Nanobody variants against a Pseudomonas antitoxin

The target is an antitoxin Xre/MbcA/ParS toxin-binding domain-containing protein from Pseudomonas.

Target sequence: MSTIPADQQANFSDVLEAALSLYNGDVEAARHWMANSVKGLGGKSPVTMLATREETQSVLDYIRRLEHGFGA

Starting nanobody, numbered sequentially along the chain: EVQLQASGGGLVQAGGSLRLSCAASGRTSLIVAMAWFRQAPGKEREFVTAINLFIDTTSYTDSVKGRFTISRDNAKNTVYLEMNSLKPEDTAVYYCATSNIFSLEIGEGAFEYGYWGQGTQVTVSS

Backbone model:
Amino acid sequence: MSTIPADQQANFSDVLEAALSLYNGDVEAARHWMANSVKGLGGKSPVTMLATREETQSVLDYIRRLEHGFGA
Amino acid sequence: EVQLQASGGGLVQAGGSLRLSCAASGRTSLIVAMAWFRQAPGKEREFVTAINLFIDTTSYTDSVKGRFTISRDNAKNTVYLEMNSLKPEDTAVYYCATSNIFSLEIGEGAFEYGYWGQGTQVTVSS
């Protein structure tokens, strides 16, 4: 059984869906955001933060903060 | 579901050029990679090139390096294959394929691609 590829695929799907929501369905904007350095994630790009659920959850939490504003 | 339409094939003399297009429609937001494969009569389908739509990395089979270039438009629903310095051994049906499986490495096996177009014929005469 594959644990790393299956886990990484689920992590990718979750972040992609969250990024699509953040960008109102704009696929290009979501892909671009996921592939590039993000200051709020310590300069890492989201596609490089999919190997562990812990890193992936940090990305998902960051997107949630962006969608709901600060203090939410 | 993804539908793929490959076009741009034709007959060209050796040394010539062609540009193939592959247009994707349907549920394209999940596409991670788009690839070109080819199949000559009596031969198995072989990997030619692919591009990852997130990180824009590419891979080429050795026999086409320096002659073929994969690219995509900004909308990312269409990829192109620019083929230069064509040789008779490039004669084949060229197939476009896509994968929704995320990876930072490009898969070169046909089994890694879940959606396929009907192909376009490229014929290179000497």
């Amino acid at each position: 059984m594959s644990t790393i590829p299956a886990d990484q695929q689920a992590n990718f799907s979750d972040v992609l869906e969250a990024a699509l929501s953040l960008y109102n369905g704009d696929v290009e904007a979501a892909r671009h955001w996921m592939a590039n350095s993000v200051k709020g994630l310590g300069g890492k790009s989201p596609v490089t933060m999919l190997a562990t659920r812990e890193e992936t959850q940090s990305v998902l939490d960051y997107i949630r903060r962006l969608e709901h504003g600060f203090g939410a | 579901e993804v539908q793929l339409q490959a076009s741009g094939g034709g007959l060209v003399q050796a040394g010539g050029s062609l540009r193939l297009s592959c247009a994707a429609s349907g549920r394209t937001s999940l596409i991670v990679a788009m690839a070109w494969f080819r199949q000559a009569p009596g031969k198995e389908r072989e990997f030619v090139t692919a591009i990852n739509l997130f990180i824009d990395t590419t891979s080429y089979t050795d026999s086409v390096k320096g002659r073929f270039t994969i690219s995509r438009d900004n909308a990312k629903n269409t990829v192109y294959l620019e083929m230069n310095s064509l040789k008779p051994e490039d004669t084949a049906v060229y197939y476009c394929a896509t994968s929704n499986i995320f990876s930072l490495e490009i898969g070169e096996g046909a089994f890694e691609y879940g959606y396929w177009g009907q192909g376009t014929q490229v014929t290179v005469s000497s």

All structures and binding outcomes here are computed; none is measured.

Q: In the starting binder, Leu30 in CDR1 grazes target Leu16, while Phe54 in CDR2 rests against target Phe12, Leu16, Arg31 and Met34. Does L30P/F54L favour predicted binding or disfavour it?

A: Disfavours it heavily, and no reliable complex emerges. Leucine may fill the largely hydrophobic site less well than a flat ring, and proline may distort CDR1. The starting design remains the running best.

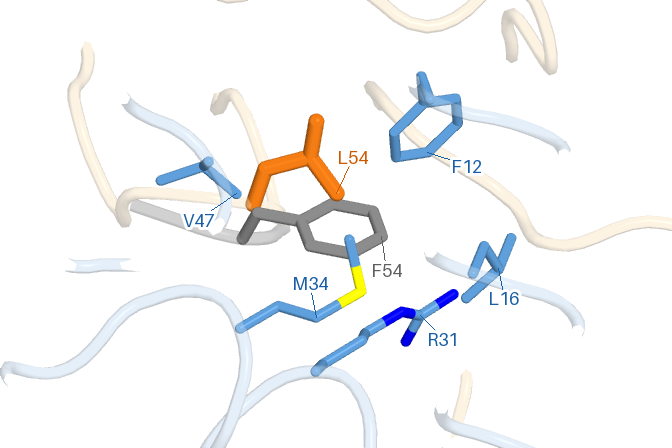
F54L overlaid on the earlier pose near target Phe12, Leu16, Arg31 and Met34, with the old side chain gray, the new one orange and target residues blue. Throughout, dashed lines are the polar contacts of just the one model drawn; only those that persist from model to model count as bonds in the text.

Q: Binder Leu53 lies against target Arg31, next to the binder's Phe54. Briefly: L53D/F54W and predicted binding?

A: Impairs it severely, leaving the binder's position uncertain. Aspartate could in principle pair with arginine, but it gives up leucine's nonpolar surface, and tryptophan may be too bulky for the Phe54 site.

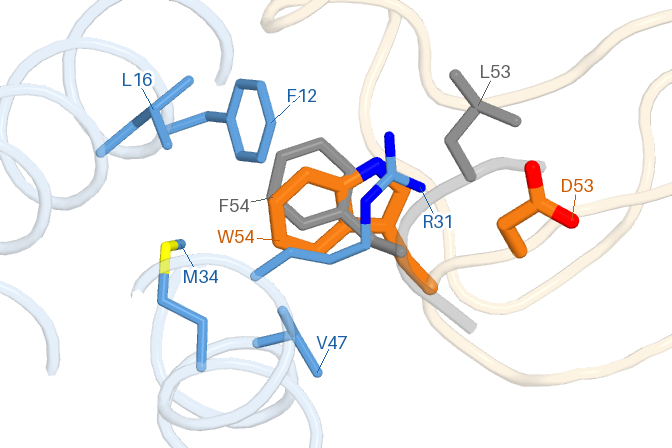
L53D and F54W with target Phe12, Leu16, Arg31 and Met34.

Q: Binder Ser29 touches target Val27. Phe102 in CDR3 contacts target Gln8, Phe12, Val47 and Leu50, with a backbone hydrogen bond to Gln9. Explain what S29D/F54I/F102Y, which also removes the Phe54 ring, does to modelled binding.

A: It greatly impairs modelled binding, and no dependable arrangement is found. Both aromatic contacts with target Phe12 change at once, so the cause cannot be assigned to one replacement.

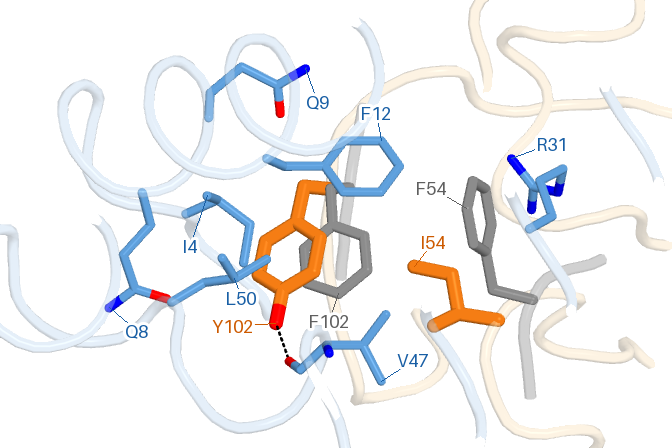
F54I and F102Y with target Gln9, Phe12, Arg31, Val47 and Leu50.

Q: Binder Leu30 skims target Leu16, and Phe102 sits against target Phe12, Val47 and Leu50. Would L30G/F102Y be predicted to bind weaker than the running best, or stronger?

A: Much weaker, most likely, with no trustworthy placement. Tyrosine's hydroxyl may be awkward to bury among these nonpolar residues, though glycine could also loosen CDR1.

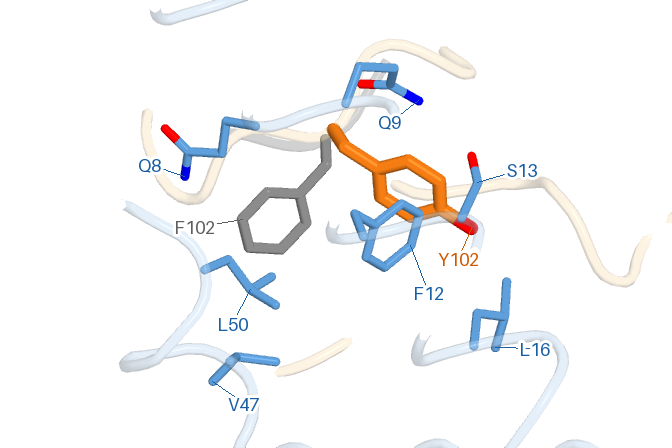
F102Y overlaid on the earlier pose near target Gln9, Phe12, Val47 and Leu50.

Q: Binder Ser29 meets target Val27, and Ile55 in CDR2 brushes target Val47. Can you tell me whether S29A/I55L improves or worsens predicted binding?

A: Improves it. Ala29 contacts target Leu20 as well as Val27, while Leu55 lightly touches target Ala35 and Val47. Shedding a hydroxyl beside two hydrophobic residues plausibly helps, although Leu55 may contribute. This variant becomes the running best.

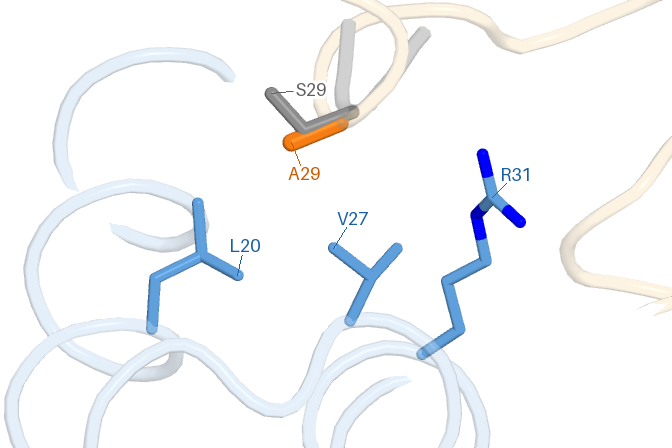
S29A with target Leu20, Val27 and Arg31.

Q: Binder Ala29 now lies against target Leu20 and Val27, and Leu30 just reaches target Leu16 and Glu17. Classify the predicted effect of A29S/L30F on binding as increased, decreased or unchanged.

A: Decreased. Ser29 makes a backbone hydrogen bond to target Arg31 but loses alanine's packing. Phe30 settles against target Ser13 and Leu16, and binder Phe54 gains target Val47. These additions apparently do not make up for the loss, so the running best stands.

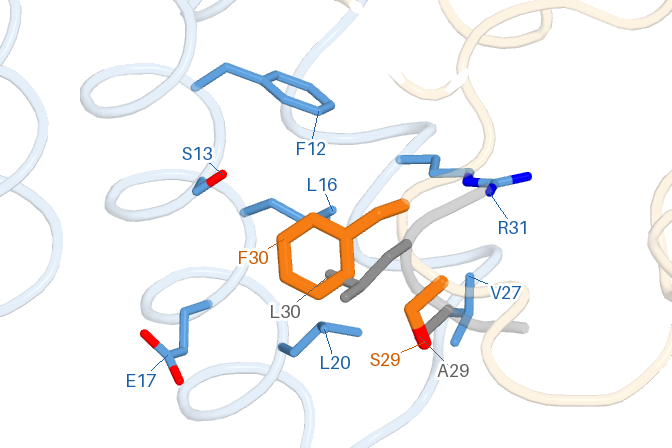
A29S and L30F with target Ser13, Leu16, Leu20, Val27 and Arg31.

Q: Binder Ala29 contacts target Leu20 and Val27, and Phe102 covers target Phe12, Val47 and Leu50. Does A29V/F102K favour predicted binding or disfavour it?

A: Disfavours it strongly, and the complex cannot be placed with confidence. Lysine brings a charge to a hydrophobic patch, the likelier problem, though valine's effect is not separated.

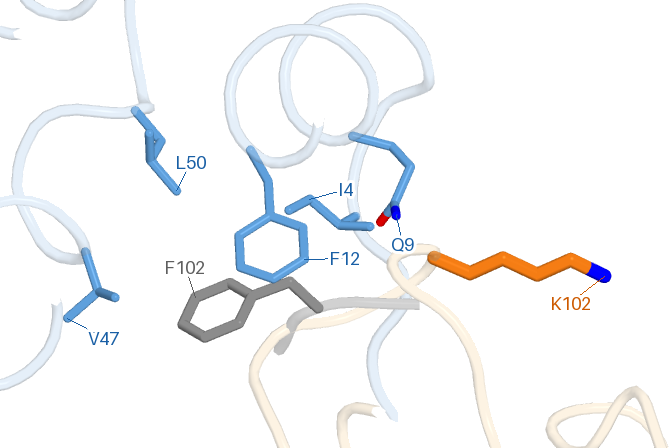
F102K overlaid on the earlier pose near target Phe12, Val47 and Leu50.

Q: Beside Phe102 and its hydrophobic contacts, binder Ser103 grazes target Ser2. Briefly: F102D/S103Q and predicted binding?

A: Impairs it greatly, with no credible bound arrangement. Short, charged aspartate probably cannot replace a ring against target Phe12, Val47 and Leu50. Glutamine's share is unknown.

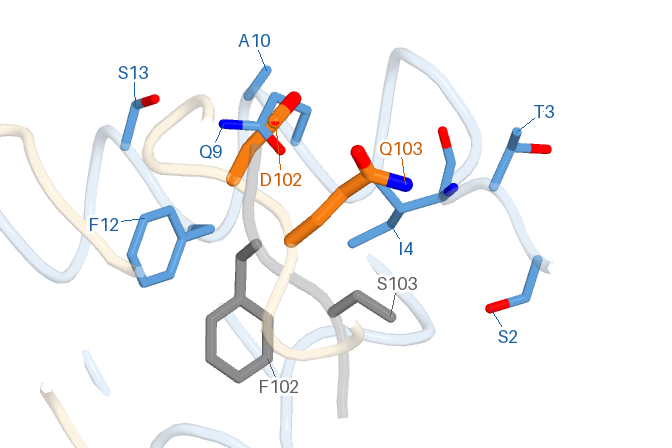
F102D and S103Q overlaid on the earlier pose near target Ser2, Gln9 and Phe12.

Q: Binder Arg27 in CDR1 lightly touches target Glu17, and Asn100 in CDR3 has a backbone hydrogen bond with target Gln9. Explain what R27Y/N100G does to modelled binding.

A: It severely impairs modelled binding, and no reliable complex forms. Tyrosine removes a positive charge near a glutamate, while glycine may make CDR3 too flexible to hold its backbone against Gln9.

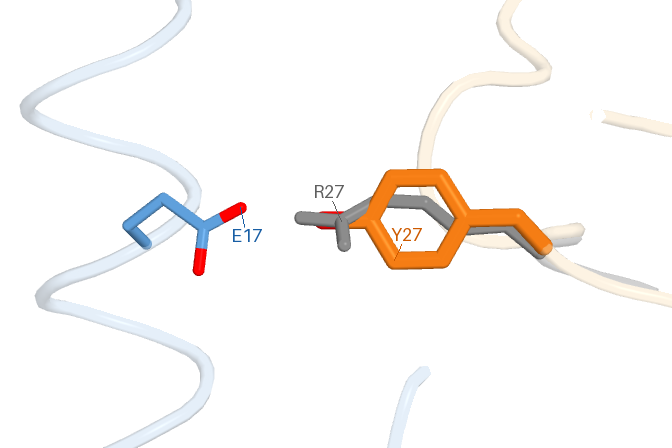
R27Y overlaid on the earlier pose near target Glu17.

Q: Binder Thr28 and Ile31 both make backbone hydrogen bonds to target Arg31. Would T28D/I31E be predicted to bind weaker than the running best, or stronger?

A: Far weaker, most likely. Glu31 keeps its bond, but Asp28 has no consistent contact. Binder Ala29 also loses target Val27, and binder Asn100 its bond to Gln9. Acids near an arginine look attractive, yet these appear to unsettle the loop without forming a salt bridge.

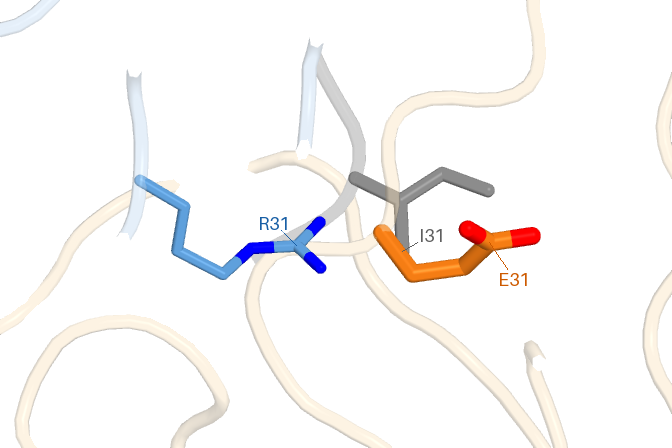
I31E with target Arg31.

Q: Binder Ala29 touches target Leu20 and Val27, Ile31 bonds through its backbone to target Arg31, and Phe54 lies among target Phe12, Leu16, Arg31 and Met34. Can you tell me whether A29L/I31D/F54L improves or worsens predicted binding?

A: Worsens it greatly, leaving no dependable placement. Losing the Phe54 ring again is a plausible cause, but either CDR1 replacement could add to the damage.

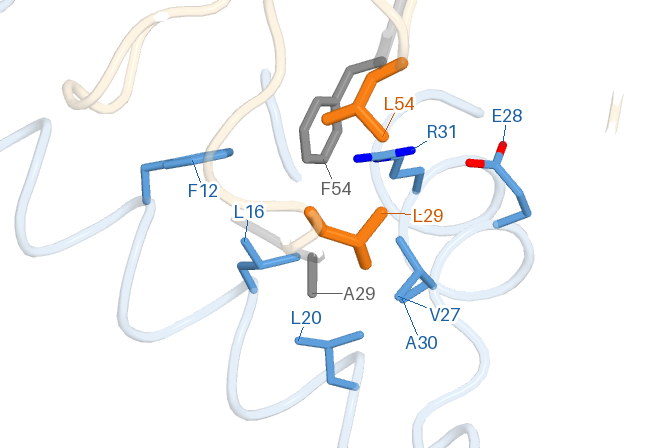
A29L and F54L overlaid on the earlier pose near target Phe12, Leu16, Leu20, Val27 and Arg31.

Q: Binder Leu30 skims target Leu16 and Glu17, and Glu112 in CDR3 skims target Ser2. Classify the predicted effect of L30V/E112L on binding as increased, decreased or unchanged.

A: Increased. Val30 only brushes target Leu16, Leu112 only brushes Ser2, and binder Asn74 loses its contact with target Glu28. The contacts do not explain the gain. Both replacements carry forward into the running best.

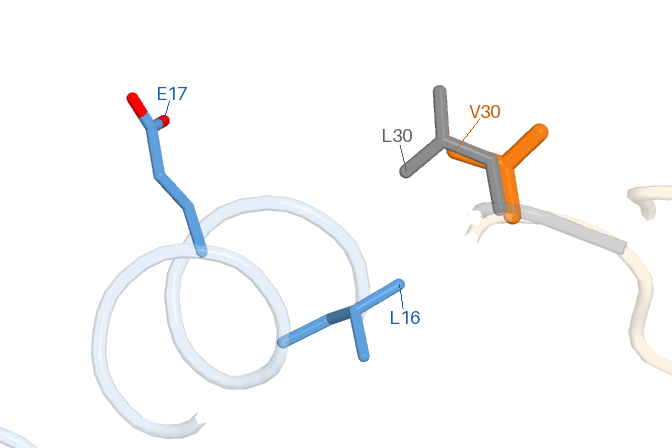
L30V with target Leu16 and Glu17.

Q: Binder Phe54 and Phe102 share target Phe12, the first also reaching Leu16, Arg31 and Met34, the second Gln8, Val47 and Leu50. Does F54W/F102S favour predicted binding or disfavour it?

A: Disfavours it sharply, and the binder's position becomes uncertain. Serine probably leaves one hydrophobic patch uncovered, while tryptophan may crowd the other.

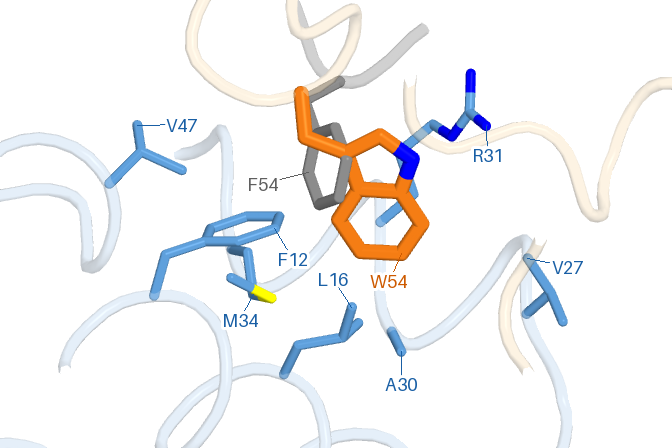
F54W with target Phe12, Leu16, Arg31 and Met34.

Q: Binder Ile31 has its backbone bond to target Arg31, and Ile101 in CDR3 grazes target Ile4 and Gln9. Briefly: I31V/I101K and predicted binding?

A: Impairs it heavily. Val31 makes no lasting contact, and Lys101 just reaches Gln9. Binder Thr28 loses its bond to Arg31, and Ala29 leaves target Leu20 and Val27. Binder Val30 gains target Leu16 and Val27, and Phe54 gains Val47, suggesting that CDR1 shifts into a poorer arrangement.

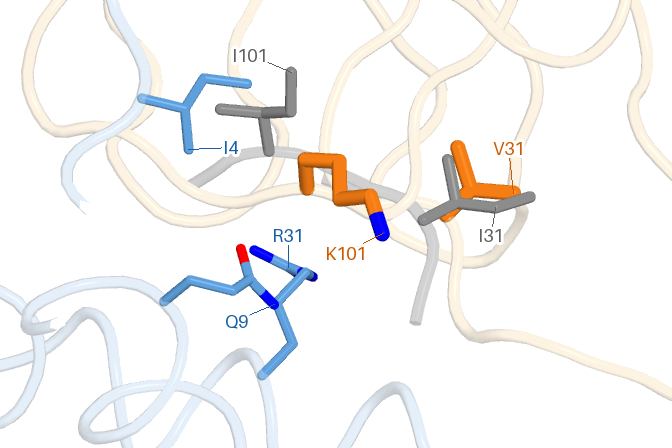
I31V and I101K with target Ile4, Gln9 and Arg31.

Q: Start again from binder Ile31, bonded to target Arg31, and Ile101, close to target Ile4 and Gln9. Explain what I31Y/I101R does to modelled binding.

A: It greatly impairs modelled binding. Tyr31 keeps the backbone bond and Arg101 brushes Gln9, but binder framework residue Arg72 loses its salt bridge with target Glu28. A positive charge at 101 accompanies this loss and the last, so it may be unwelcome, though position 31 changes in both.

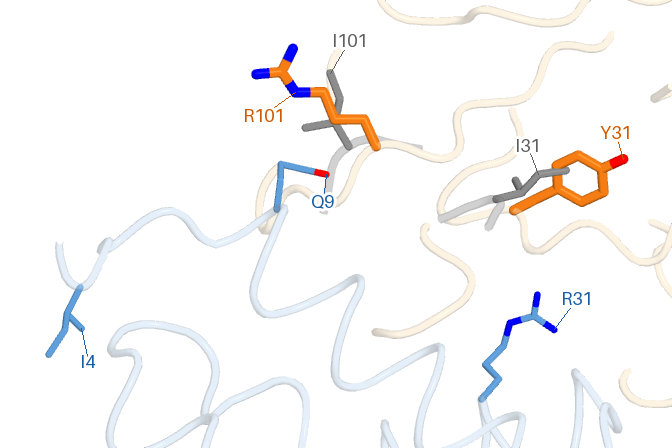
I31Y and I101R with target Ile4, Gln9 and Arg31.

Q: Binder Val30 makes slight contact with target Leu16, and Ile31 bonds to target Arg31. Would V30Y/I31T be predicted to bind weaker than the running best, or stronger?

A: Stronger, most likely. Tyr30 lies against target Leu16 and Glu17 and hydrogen-bonds to Glu17. Thr31 preserves the backbone bond, although binder Ala29 loses target Leu20. Tyrosine seems suited to this mixed surface, offering a ring and a hydrogen-bond donor, but threonine may help too. This is the new running best.

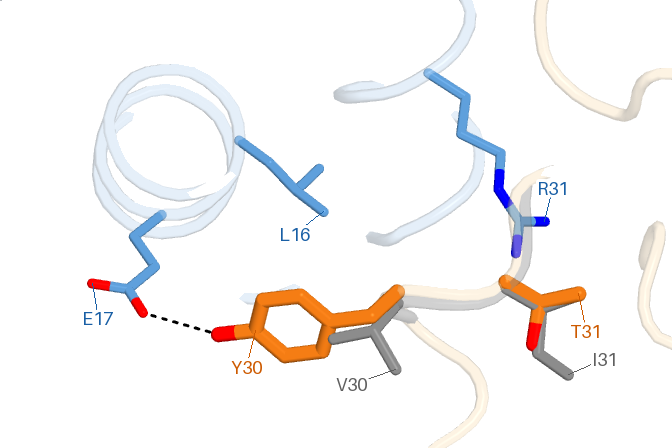
V30Y and I31T with target Leu16, Glu17 and Arg31.

Q: Binder Ala29 touches target Val27, Phe102 covers target Phe12, Val47 and Leu50, and Leu104 in CDR3 also rests on Val47. Can you tell me whether A29E/F102W/L104M improves or worsens predicted binding?

A: Improves it. Glu29 contacts target Leu20 and Val27, perhaps through its methylene groups. Trp102 keeps the hydrophobic contacts and the backbone bond to target Gln9, while Met104 only grazes Val47. The larger ring may cover the patch better, but no replacement can be credited alone. All three join the running best.

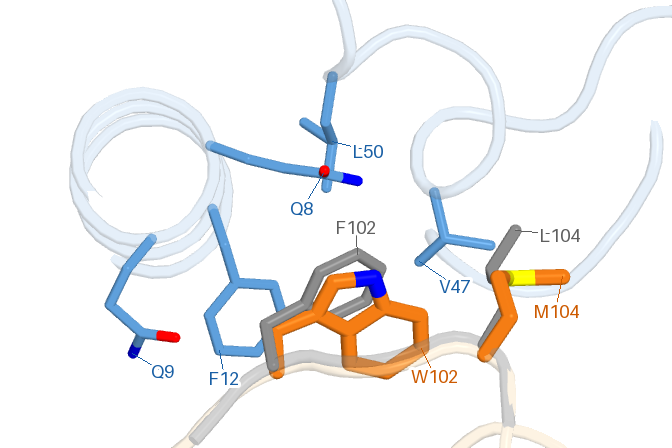
F102W and L104M with target Gln9, Phe12, Val47 and Leu50.

Q: Binder Tyr30 contacts and hydrogen-bonds to target Glu17, and Trp102 spans target Phe12, Val47 and Leu50. Classify the predicted effect of Y30V/W102M on binding as increased, decreased or unchanged.

A: Greatly decreased. Val30 loses Glu17 and merely skims target Leu16. Met102 retains target Phe12, Val47 and the Gln9 backbone bond, but loses Leu50. Giving up both rings probably costs a polar anchor and hydrophobic coverage together.

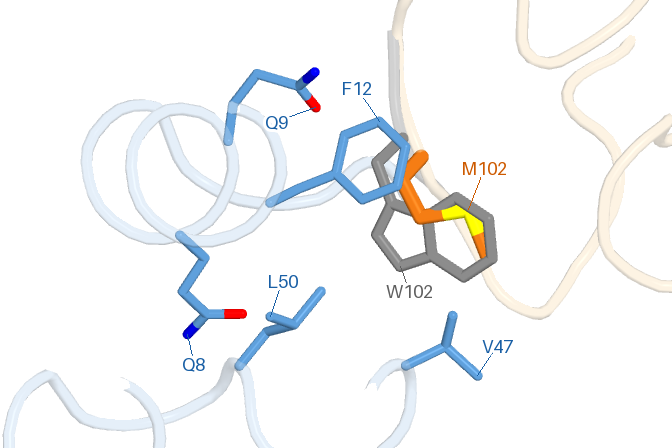
W102M with target Gln9, Phe12, Val47 and Leu50.

The best design overall carries S29E/L30Y/I31T/I55L/F102W/L104M/E112L. It has a confidently modelled interface and is predicted to bind far better than the starting nanobody.

Final sequence: EVQLQASGGGLVQAGGSLRLSCAASGRTEYTVAMAWFRQAPGKEREFVTAINLFLDTTSYTDSVKGRFTISRDNAKNTVYLEMNSLKPEDTAVYYCATSNIWSMEIGEGAFLYGYWGQGTQVTVSS

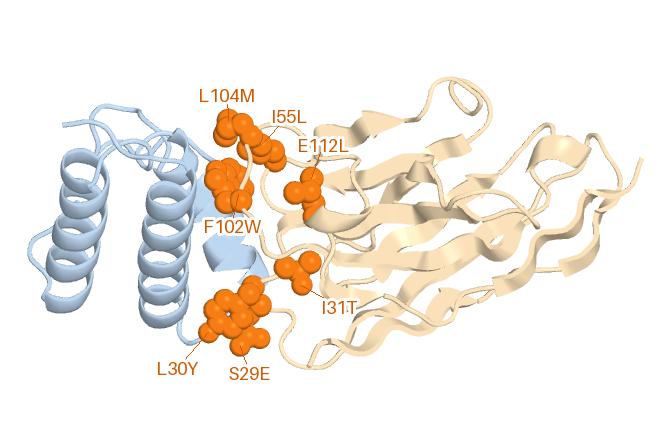
The whole final complex, with the target pale blue, the binder pale orange and side chains that differ from the start as orange spheres.

The predictions favour a binder that surrounds target Phe12 with hydrophobic side chains: Val32, Phe54, which also meets target Leu16, Arg31 and Met34, and tryptophan or phenylalanine at 102, which extends to target Val47 and Leu50. In CDR1 they favour alanine or glutamate at 29 against target Leu20 and Val27, and tyrosine at 30 to hydrogen-bond with target Glu17. Binder Thr28 and Thr31 hold target Arg31 through backbone bonds, with Leu53 resting against it. Binder Asn100 and Trp102 make backbone bonds to target Gln9, and binder Arg72 pairs with target Glu28 despite lying near the like-charged Arg31.

The predictions argue against replacing Phe54, putting tyrosine, methionine or small polar or charged residues at 102, adding acids at 28, 31 or 53, adding positive charge at 101, and using glycine at 30 or 100 or proline at 30. Every variant combines replacements, so these preferences are inferences from recurring patterns and modelled contacts.